User: The target is a bacterial DUF1805 domain-containing protein.

Target sequence: MACDAYEIPTPNASLLAIRAGSGMLACGYLKIETAEKLGDALAIVTGVGDFEQMLEKPVAAASSAAAALGVRVGMSGREALICMK

Starting binder sequence: SPNEIPLIIKRMDLDGGATTYRLSIDEDGDYTLEVLVPYEPEEEDSVVERFLSILAFLSGNPIARDIREKAYRRFMERRRE

A model of the two together, with the target as the first chain:
Amino acid sequence: MACDAYEIPTPNASLLAIRAGSGMLACGYLKIETAEKLGDALAIVTGVGDFEQMLEKPVAAASSAAAALGVRVGMSGREALICMK
Amino acid sequence: SPNEIPLIIKRMDLDGGATTYRLSIDEDGDYTLEVLVPYEPEEEDSVVERFLSILAFLSGNPIARDIREKAYRRFMERRRE
């Protein structure tokens, strides 16, 4: 399964995101409310500083479109990406 | 350049390795793609087009969206050359 991962450095952290198919796993810089308005599949993991941590940490929030693809709060970021592929 | 927006981009196989790129875009939309870690490097145009399409989505900032659109115009110009 191939994914595109993005890192934009910020003054004190990094904006991190990993895209798989129609969905995206992102750090806390992105807002679920925005994804809901746009109809985007988005899952949020928090407390991450690199892509490996994004794959390991539990999903803290998921948009309705992500939930329709099988994403659930508490699953790993890796599992969420597989759901959204 | 201090006026460039750096984007670290990784094309990764969850069960394998990853190719790491740096895409730098200045305020005029001029960009440079650098391969930082070669695993399975792709053609530059394919990489740039794919990542420009997501950049505005990752940023709610109107300035970042404007820069992305300028970069996409530059991308299309380079392809015609």
């Amino acid at each position: 399964m191939a994914c595109d991962a993005y890192e934009i450095p910020t003054p004190n952290a990094s904006l991190l995101a990993i895209r798989a198919g129609s969905g995206m796993l992102a750090c806390g810089y992105l807002k679920i409310e925005t994804a809901e308005k746009l109809g985007d599949a988005l899952a949020i993991v928090t407390g991450v500083g690199d892509f490996e941590q994004m794959l390991e940490k539990p999903v803290a929030a998921a948009s309705s479109a992500a939930a329709a693809l099988g994403v659930r709060v508490g699953m790993s970021g890796r599992e969420a990406l597989i759901c959204m592929k | 350049s201090p006026n460039e927006i750096p984007l670290i981009i990784k094309r990764m196989d969850l069960d394998g390795g990853a190719t790491t790129y740096r895409l730098s875009i200045d305020e005029d939309g001029d960009y440079t793609l650098e391969v930082l870690v070669p695993y399975e490097p792709e053609e530059e145009d394919s990489v740039v087009e794919r990542f420009l399409s997501i950049l505005a989505f990752l940023s709610g900032n109107p300035i970042a969206r404007d820069i992305r659109e300028k970069a996409y115009r530059r991308f299309m110009e380079r392809r015609r050359e």

Reply: All the structures and binding outcomes discussed here are computed predictions, not measurements.

User: The first step is Ile9Val, in the binder's first strand, where Ile9 rests against target Tyr6. What would you expect it to do to binding strength, if anything?

Reply: Probably nothing, so the starting design remains the baseline. Val9 only grazes target Ala5 and Tyr6. Both side chains are beta-branched and suit a strand, and the missing carbon seems to matter little.

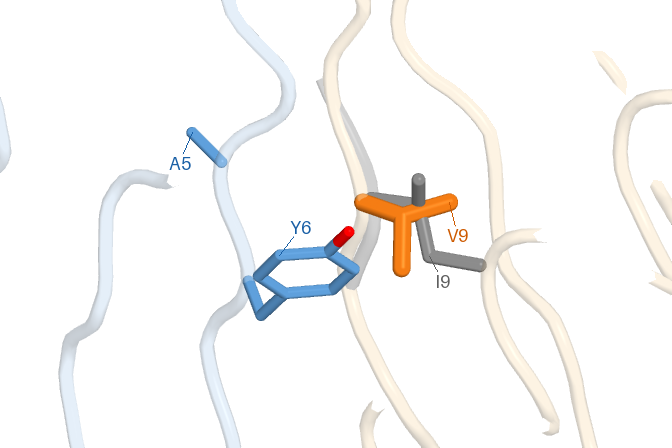
Ile9Val beside target Ala5 and Tyr6, with the old side chain gray, the new one orange and target residues blue. Only one of the repeated predictions is pictured each time, with dashes for its possible hydrogen bonds; a bond that most other predictions lack is treated as absent in the text.

User: Leu58, in the binder's first helix, contacts target Leu30. After Leu58Ile, does the binder hold on more or less avidly?

Reply: Apparently neither; predicted binding is about the same, and the baseline stays. Ile58 leans on target Leu15 instead, probably trading one hydrophobic contact for a comparable one.

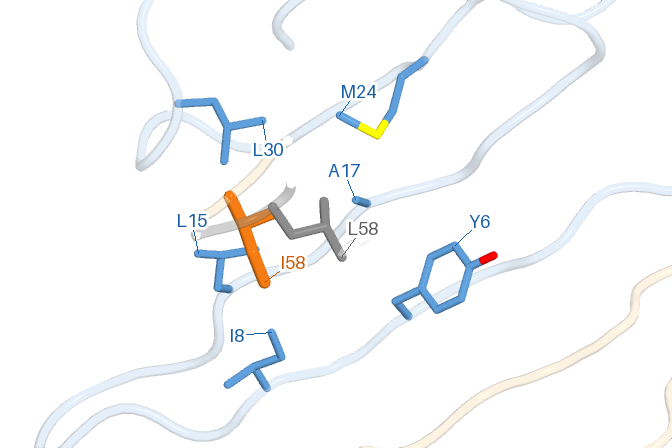
Leu58Ile among target Leu15, Met24 and Leu30.

User: I'm deciding whether to order Leu58Thr, which replaces that same leucine next to target Leu30. Does it bind better or worse than the baseline?

Reply: Worse; predicted binding drops, so Leu58 stays. No reliable bound arrangement emerges, leaving no contacts to interpret. Since isoleucine is tolerated, threonine may be too small or too polar for this hydrophobic patch.

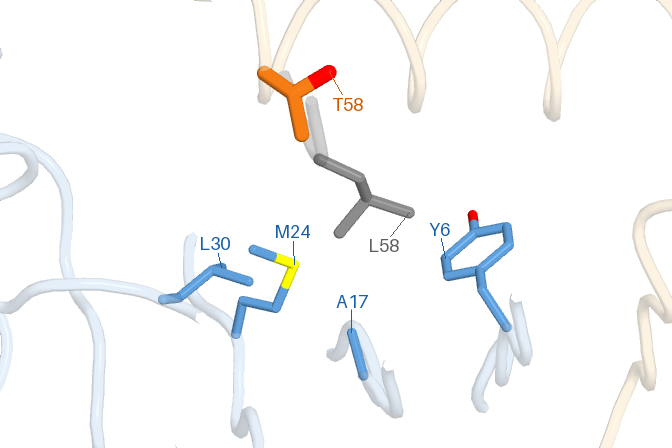
Leu58Thr laid onto the earlier design's pose, near target Met24 and Leu30.

User: Arg11, in the binder's first strand, lies against target Asp4 and forms a salt bridge with it. Is the Arg11Ile version a better binder?

Reply: No, they are predicted to be on par, and Arg11 stays. Ile11 loses the bridge and just brushes target Cys3 and Asp4. New hydrogen bonds may compensate, from binder Asp13 to the target Met1 backbone and from binder Ser53 to target Arg19.

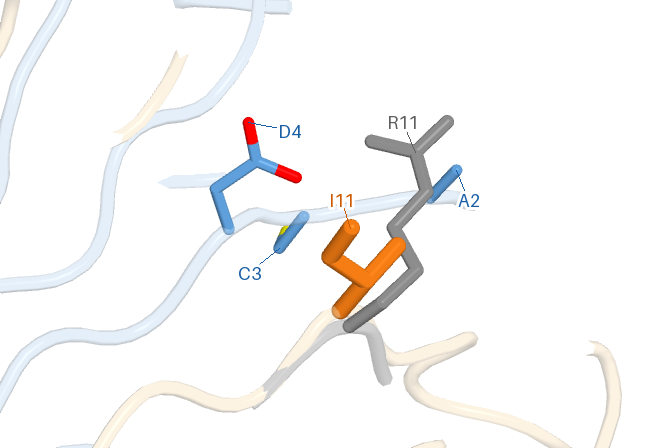
Arg11Ile beside target Ala2, Cys3 and Asp4.

User: Binder Leu7, on the same strand, sits against target Ile8. Is Leu7Ile an improvement over the baseline?

Reply: Yes, a large predicted improvement, and it becomes the baseline. Ile7 still meets target Ile8, while binder Ile5 and Pro6 now reach target Pro9, and binder Ile63 reaches target Thr10. Some packing against target Asp4, Ala5 and Leu55 is lost. Isoleucine favors an extended backbone, so it may seat this end of the strand better.

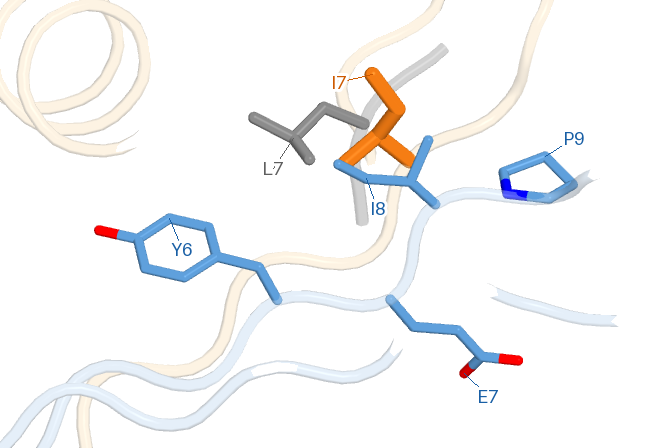
Leu7Ile alongside target Tyr6, Glu7, Ile8 and Pro9.

User: In the binder's first helix, Ile54 touches target Tyr6, Arg19 and Met24. What would you expect Ile54Phe to do to binding?

Reply: Probably strengthen it, so Phe54 joins Ile7 in the baseline. The ring keeps those partners and adds target Ala17, although binder Leu58 loses touch with target Met24. A broad aromatic side chain plausibly fills this space more completely.

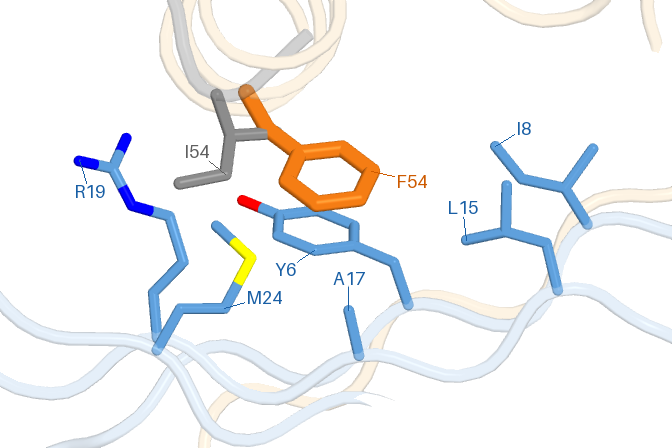
Ile54Phe among target Tyr6, Ala17, Arg19 and Met24.

User: Asn61, in a binder loop, only skims target Leu15 and Tyr29. After Asn61Ile, is binding more or less avid?

Reply: Apparently neither; modelled binding looks unchanged, and the swap is not kept. Ile61 settles against target Leu15 and Leu30. That is a sensible hydrophobic match, so the contacts don't explain the lack of gain.

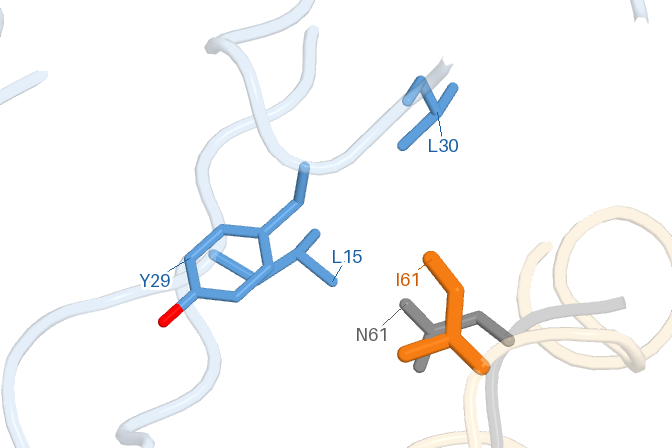
Asn61Ile near target Leu15, Tyr29 and Leu30.

User: Binder Asp13, late in the first strand, has marginal contact with target Met1 and Ala2. If I order Asp13Glu, should I expect better or worse binding?

Reply: Neither; the prediction is about the same, so Asp13 stays. Glu13 only grazes target Met1. The charge is preserved, and the extra length seems to find nothing useful.

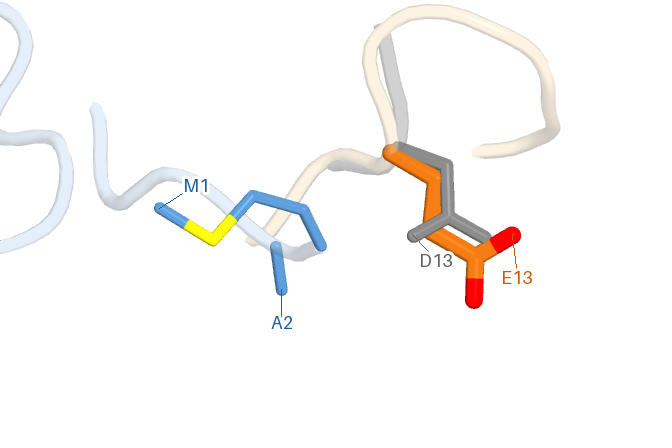
Asp13Glu beside target Met1 and Ala2.

User: This step combines Pro6Glu, Ile7Phe and Met12Phe in the binder's first strand. Pro6 contacts target Pro9, and Ile7 target Ile8. Met12 touches target Cys3 and Ile18, with a backbone hydrogen bond to the cysteine. Is this version a better binder?

Reply: No, it is predicted to be far poorer, and the baseline holds. Glu6 hardly reaches target Pro9, Phe7 meets target Ile8 and Pro9, and Phe12 keeps methionine's contacts. Binder Ile63 loses target Thr10, though binder Leu14 gains target Ile82 and Phe54 gains target Ile8. The strand may fit less well around positions 6 and 7, but no single swap can be blamed.

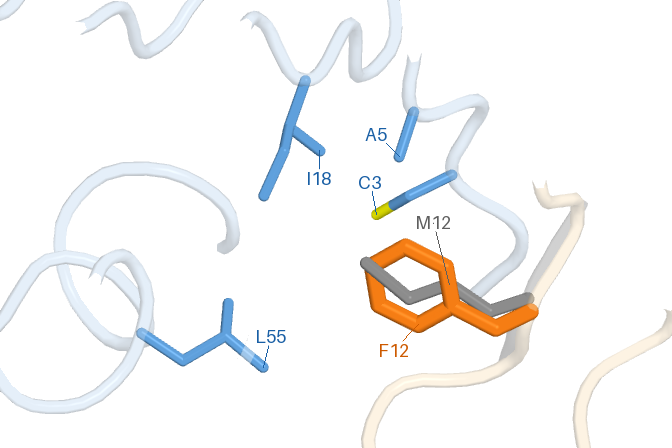
Met12Phe among target Cys3, Ala5, Ile18 and Leu55.

User: Arg50, in the binder's first helix, forms a salt bridge with target Asp4. Is Arg50Phe an improvement?

Reply: No, it is a predicted setback, so Arg50 stays. Phe50 merely brushes target Tyr6 and Arg19. Binder Asp13 gains contact with target Met1, and binder Leu14 with target Leu55, but these apparently cannot replace the lost charge pair.

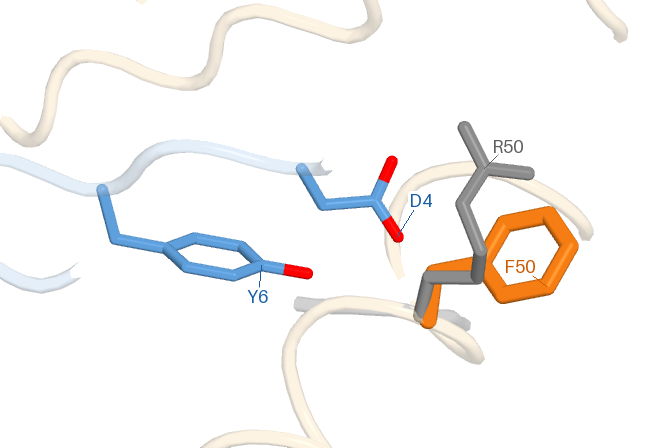
Arg50Phe near target Asp4 and Tyr6.

User: On the binder strand, Ile7 touches target Ile8, while Lys10 touches target Phe51 and pairs backbones with target Ala5. In the following loop, Leu14 contacts target Met1, Cys3 and Leu81, and its backbone hydrogen-bonds to target Arg78. What would you expect from Ile7Leu, Lys10Leu and Leu14Val together?

Reply: I would expect much weaker binding, so none is kept. Leu7 retains target Ile8, and Leu10 keeps lysine's contacts while adding packing on target Ala5. Val14 holds only target Met1, now with a backbone hydrogen bond. Despite new contacts from binder Asp13 and Arg50, those with target Pro9 and Thr10 vanish. They arrived with Ile7, so its reversal probably contributes, though the other swaps may too.

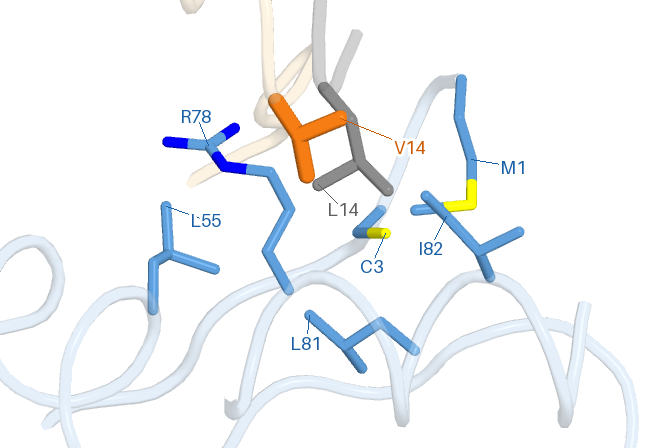
Leu14Val near target Met1, Cys3, Arg78 and Leu81.

User: Next come Met12Phe, Phe57Gln and Asn61Ile. Binder Met12 meets target Cys3 and Ile18, Phe57 in the first helix lies against target Met24 and Asp40, and Asn61 skims target Leu15 and Tyr29. Does the binder then hold on more or less avidly?

Reply: More avidly, by the prediction, and all three enter the baseline. Phe12 keeps methionine's contacts, Gln57 hydrogen-bonds to target Arg19, and Ile61 nestles against target Leu15 and Leu30. Binder Arg11 also gains packing on target Asp4, and Leu14 on target Ile82. A new polar contact and fuller packing may work together. Asn61Ile alone made no clear difference, and the credit cannot be divided.

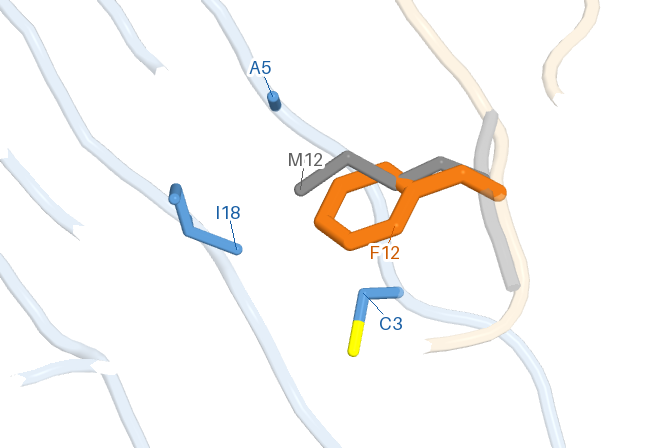
Met12Phe beside target Cys3, Ala5 and Ile18.

User: Binder Ile8 pairs backbones with target Glu7, Arg50 bridges to target Asp4, and Gln57 hydrogen-bonds to target Arg19. I'm considering ordering Ile8Trp, Arg50Asn and Gln57Glu together. Is binding better or worse?

Reply: Worse; predicted binding drops sharply, and the baseline stands. Trp8 keeps the backbone bond and Glu57 forms a salt bridge with target Arg19, but Asn50 scarcely reaches target Asp4 and Tyr6. Losing the Arg50 bridge is a plausible cause, as with Arg50Phe, although this step does not isolate it.

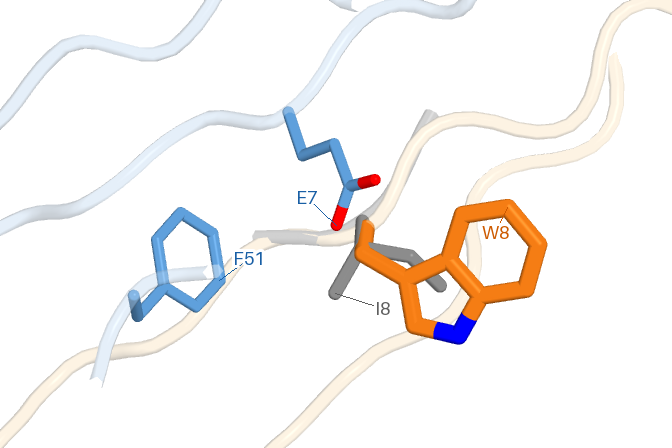
Ile8Trp near target Glu7 and Phe51.

User: Leu14, in the binder loop, now rests against target Cys3, Leu81 and Ile82. Is the Leu14Phe version a better binder?

Reply: No, they are modelled as on par, so Leu14 stays. Phe14 keeps those partners and adds target Met1 and Arg78. Leucine may already cover the useful part of this hydrophobic surface.

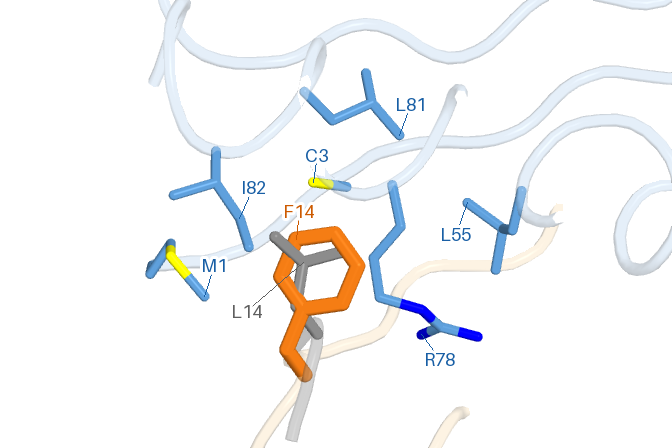
Leu14Phe among target Met1, Cys3, Arg78, Leu81 and Ile82.

User: Binder Arg11 touches target Ala2 and bridges to target Asp4. In the binder's first helix, Phe51 contacts target Tyr6 and Ile8, and Phe54 covers target Tyr6, Ala17, Arg19 and Met24. Is combining Arg11Met, Phe51Val and Phe54Arg an improvement?

Reply: No, it is a large predicted setback, and none is carried forward. Met11 loses the bridge, Val51 retains only target Tyr6, and binder Leu58 loses target Leu15. Arg54 bridges to target Asp4 and touches target Tyr6, but also presses against the like-charged target Arg19. Repulsion and reduced aromatic packing could both contribute.

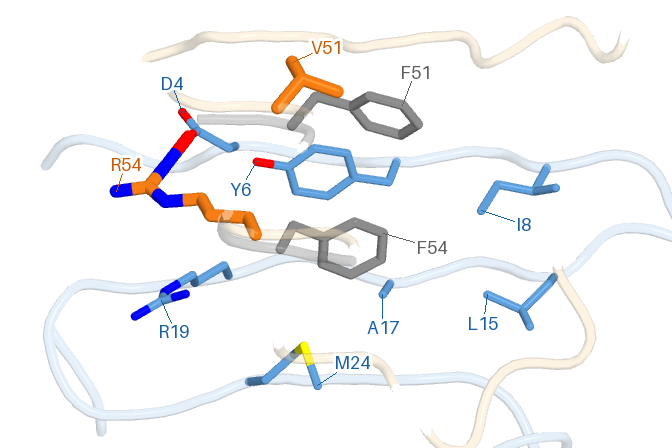
Phe54Arg and Phe51Val near target Asp4, Tyr6, Ile8 and Arg19.

User: Binder Leu14 contacts target Cys3, Leu81 and Ile82, binder Phe51 contacts target Tyr6 and Ile8, and nearby Ser53 grazes target Arg19. What would you expect Leu14Gln, Phe51Leu and Ser53Ala to do to binding?

Reply: They are expected to weaken it greatly, so the baseline is unchanged. The binder cannot be placed on the target with confidence, so any reason is tentative. A polar residue at 14 and a smaller one at 51 might undermine separate hydrophobic anchors at once.

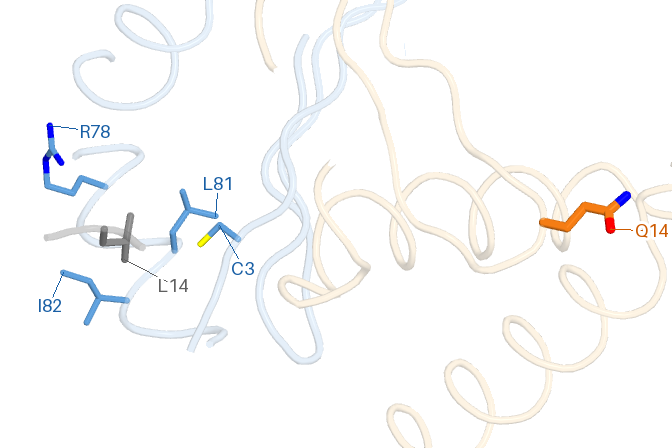
Leu14Gln laid onto the earlier design's pose, near target Cys3, Leu81 and Ile82.

User: Pro6, early in the binder's first strand, lies against target Pro9. After Pro6Lys, is binding more or less avid?

Reply: Apparently neither; computed binding looks unchanged, and Pro6 stays. Lys6 only brushes target Glu7 and Pro9, which suggests that proline's own packing is dispensable.

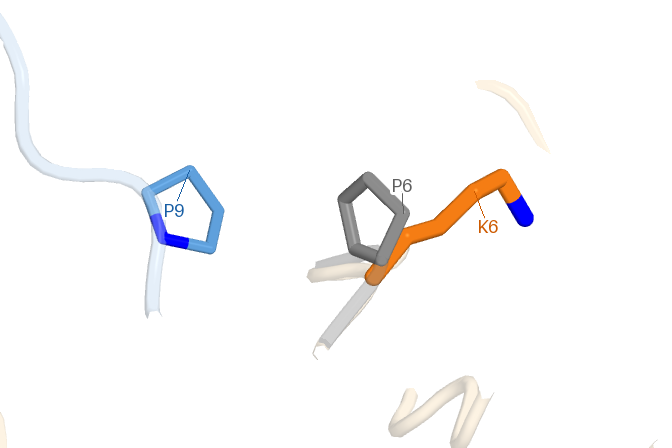
Pro6Lys beside target Pro9.

User: In the binder's first helix, Phe51 meets target Tyr6 and Ile8, Leu55 skims target Ile8, and Leu58 contacts target Leu15 and Leu30. If I order Phe51Tyr, Leu55His and Leu58Thr together, is binding better or worse?

Reply: Much worse in the prediction, so the baseline stays. There is no trustworthy bound structure to inspect. Each swap adds polarity to a hydrophobic face, and Leu58Thr was unfavorable alone, but the other two swaps' shares are unknown.

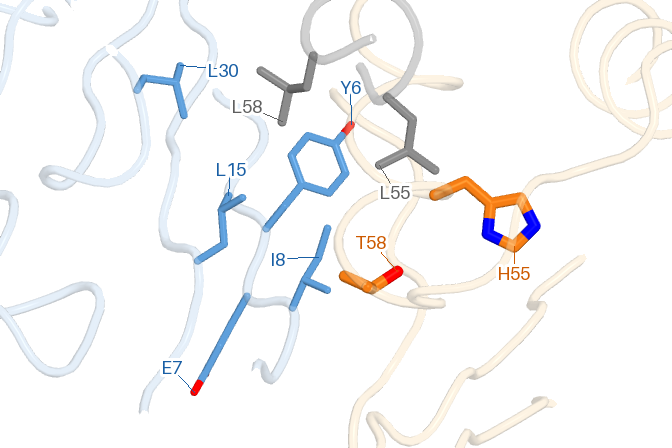
Leu58Thr and Leu55His laid onto the earlier design's pose, near target Ile8, Leu15 and Leu30.

User: Binder Asp13 still sits at the fringe of target Met1 and Ala2. Is Asp13Ala an improvement?

Reply: No, it is predicted to be on par, and Asp13 stays. Ala13 only grazes target Met1. Together with Asp13Glu, this suggests that neither length nor charge matters much here.

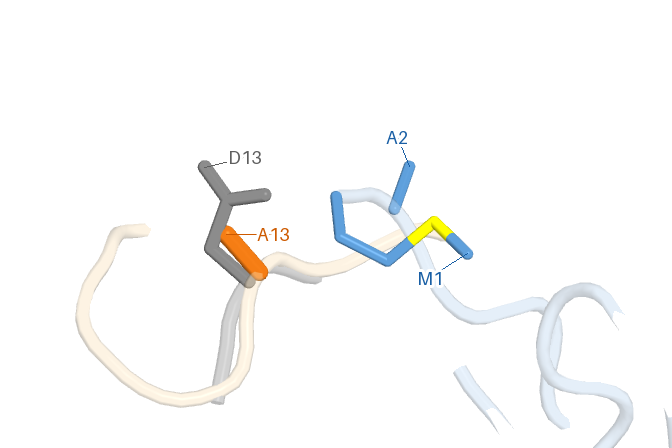
Asp13Ala beside target Met1 and Ala2.

User: Which design comes out best overall?

Reply: The one carrying Leu7Ile, Met12Phe, Ile54Phe, Phe57Gln and Asn61Ile. It is predicted to bind far better than the start, with a confidently modelled interface.

Its sequence is: SPNEIPIIIKRFDLDGGATTYRLSIDEDGDYTLEVLVPYEPEEEDSVVERFLSFLAQLSGIPIARDIREKAYRRFMERRRE

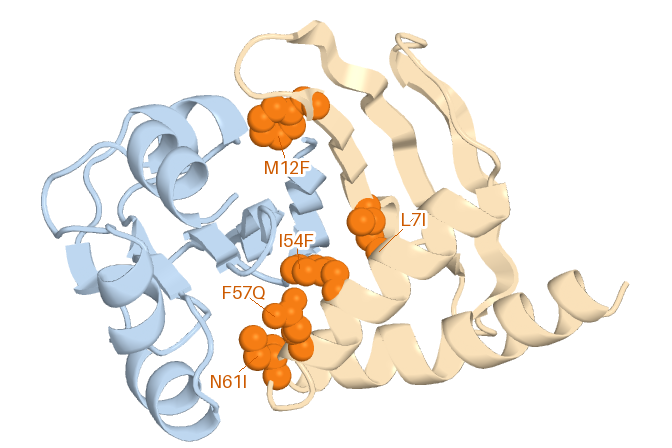
The whole final complex, with the target pale blue, the binder pale orange and side chains that differ from the start as orange spheres.

User: What does this target want from a binder?

Reply: The predictions favor a binder strand whose positions 8, 10 and 12 pair backbones with target Glu7, Ala5 and Cys3. Beta-branched isoleucine at binder position 7, against target Ile8, gives the clearest single gain. Position 14 suits a sizeable hydrophobic residue, leucine or phenylalanine, near target Leu81 and Ile82.

On the binder helix, they favor Arg50 opposite target Asp4, aromatic Phe51 and Phe54 around target Tyr6, and leucine or isoleucine at 58. The case for binder Phe51 rests on combined swaps, and Phe12, Gln57 and Ile61 are supported only as a set. Binder positions 6, 9, 11 and 13 tolerate the single swaps tried.

The predictions argue against removing the Arg50 salt bridge or making the hydrophobic anchors polar and, less certainly, against placing a positive charge beside target Arg19. Extra contacts alone do not guarantee better predicted binding.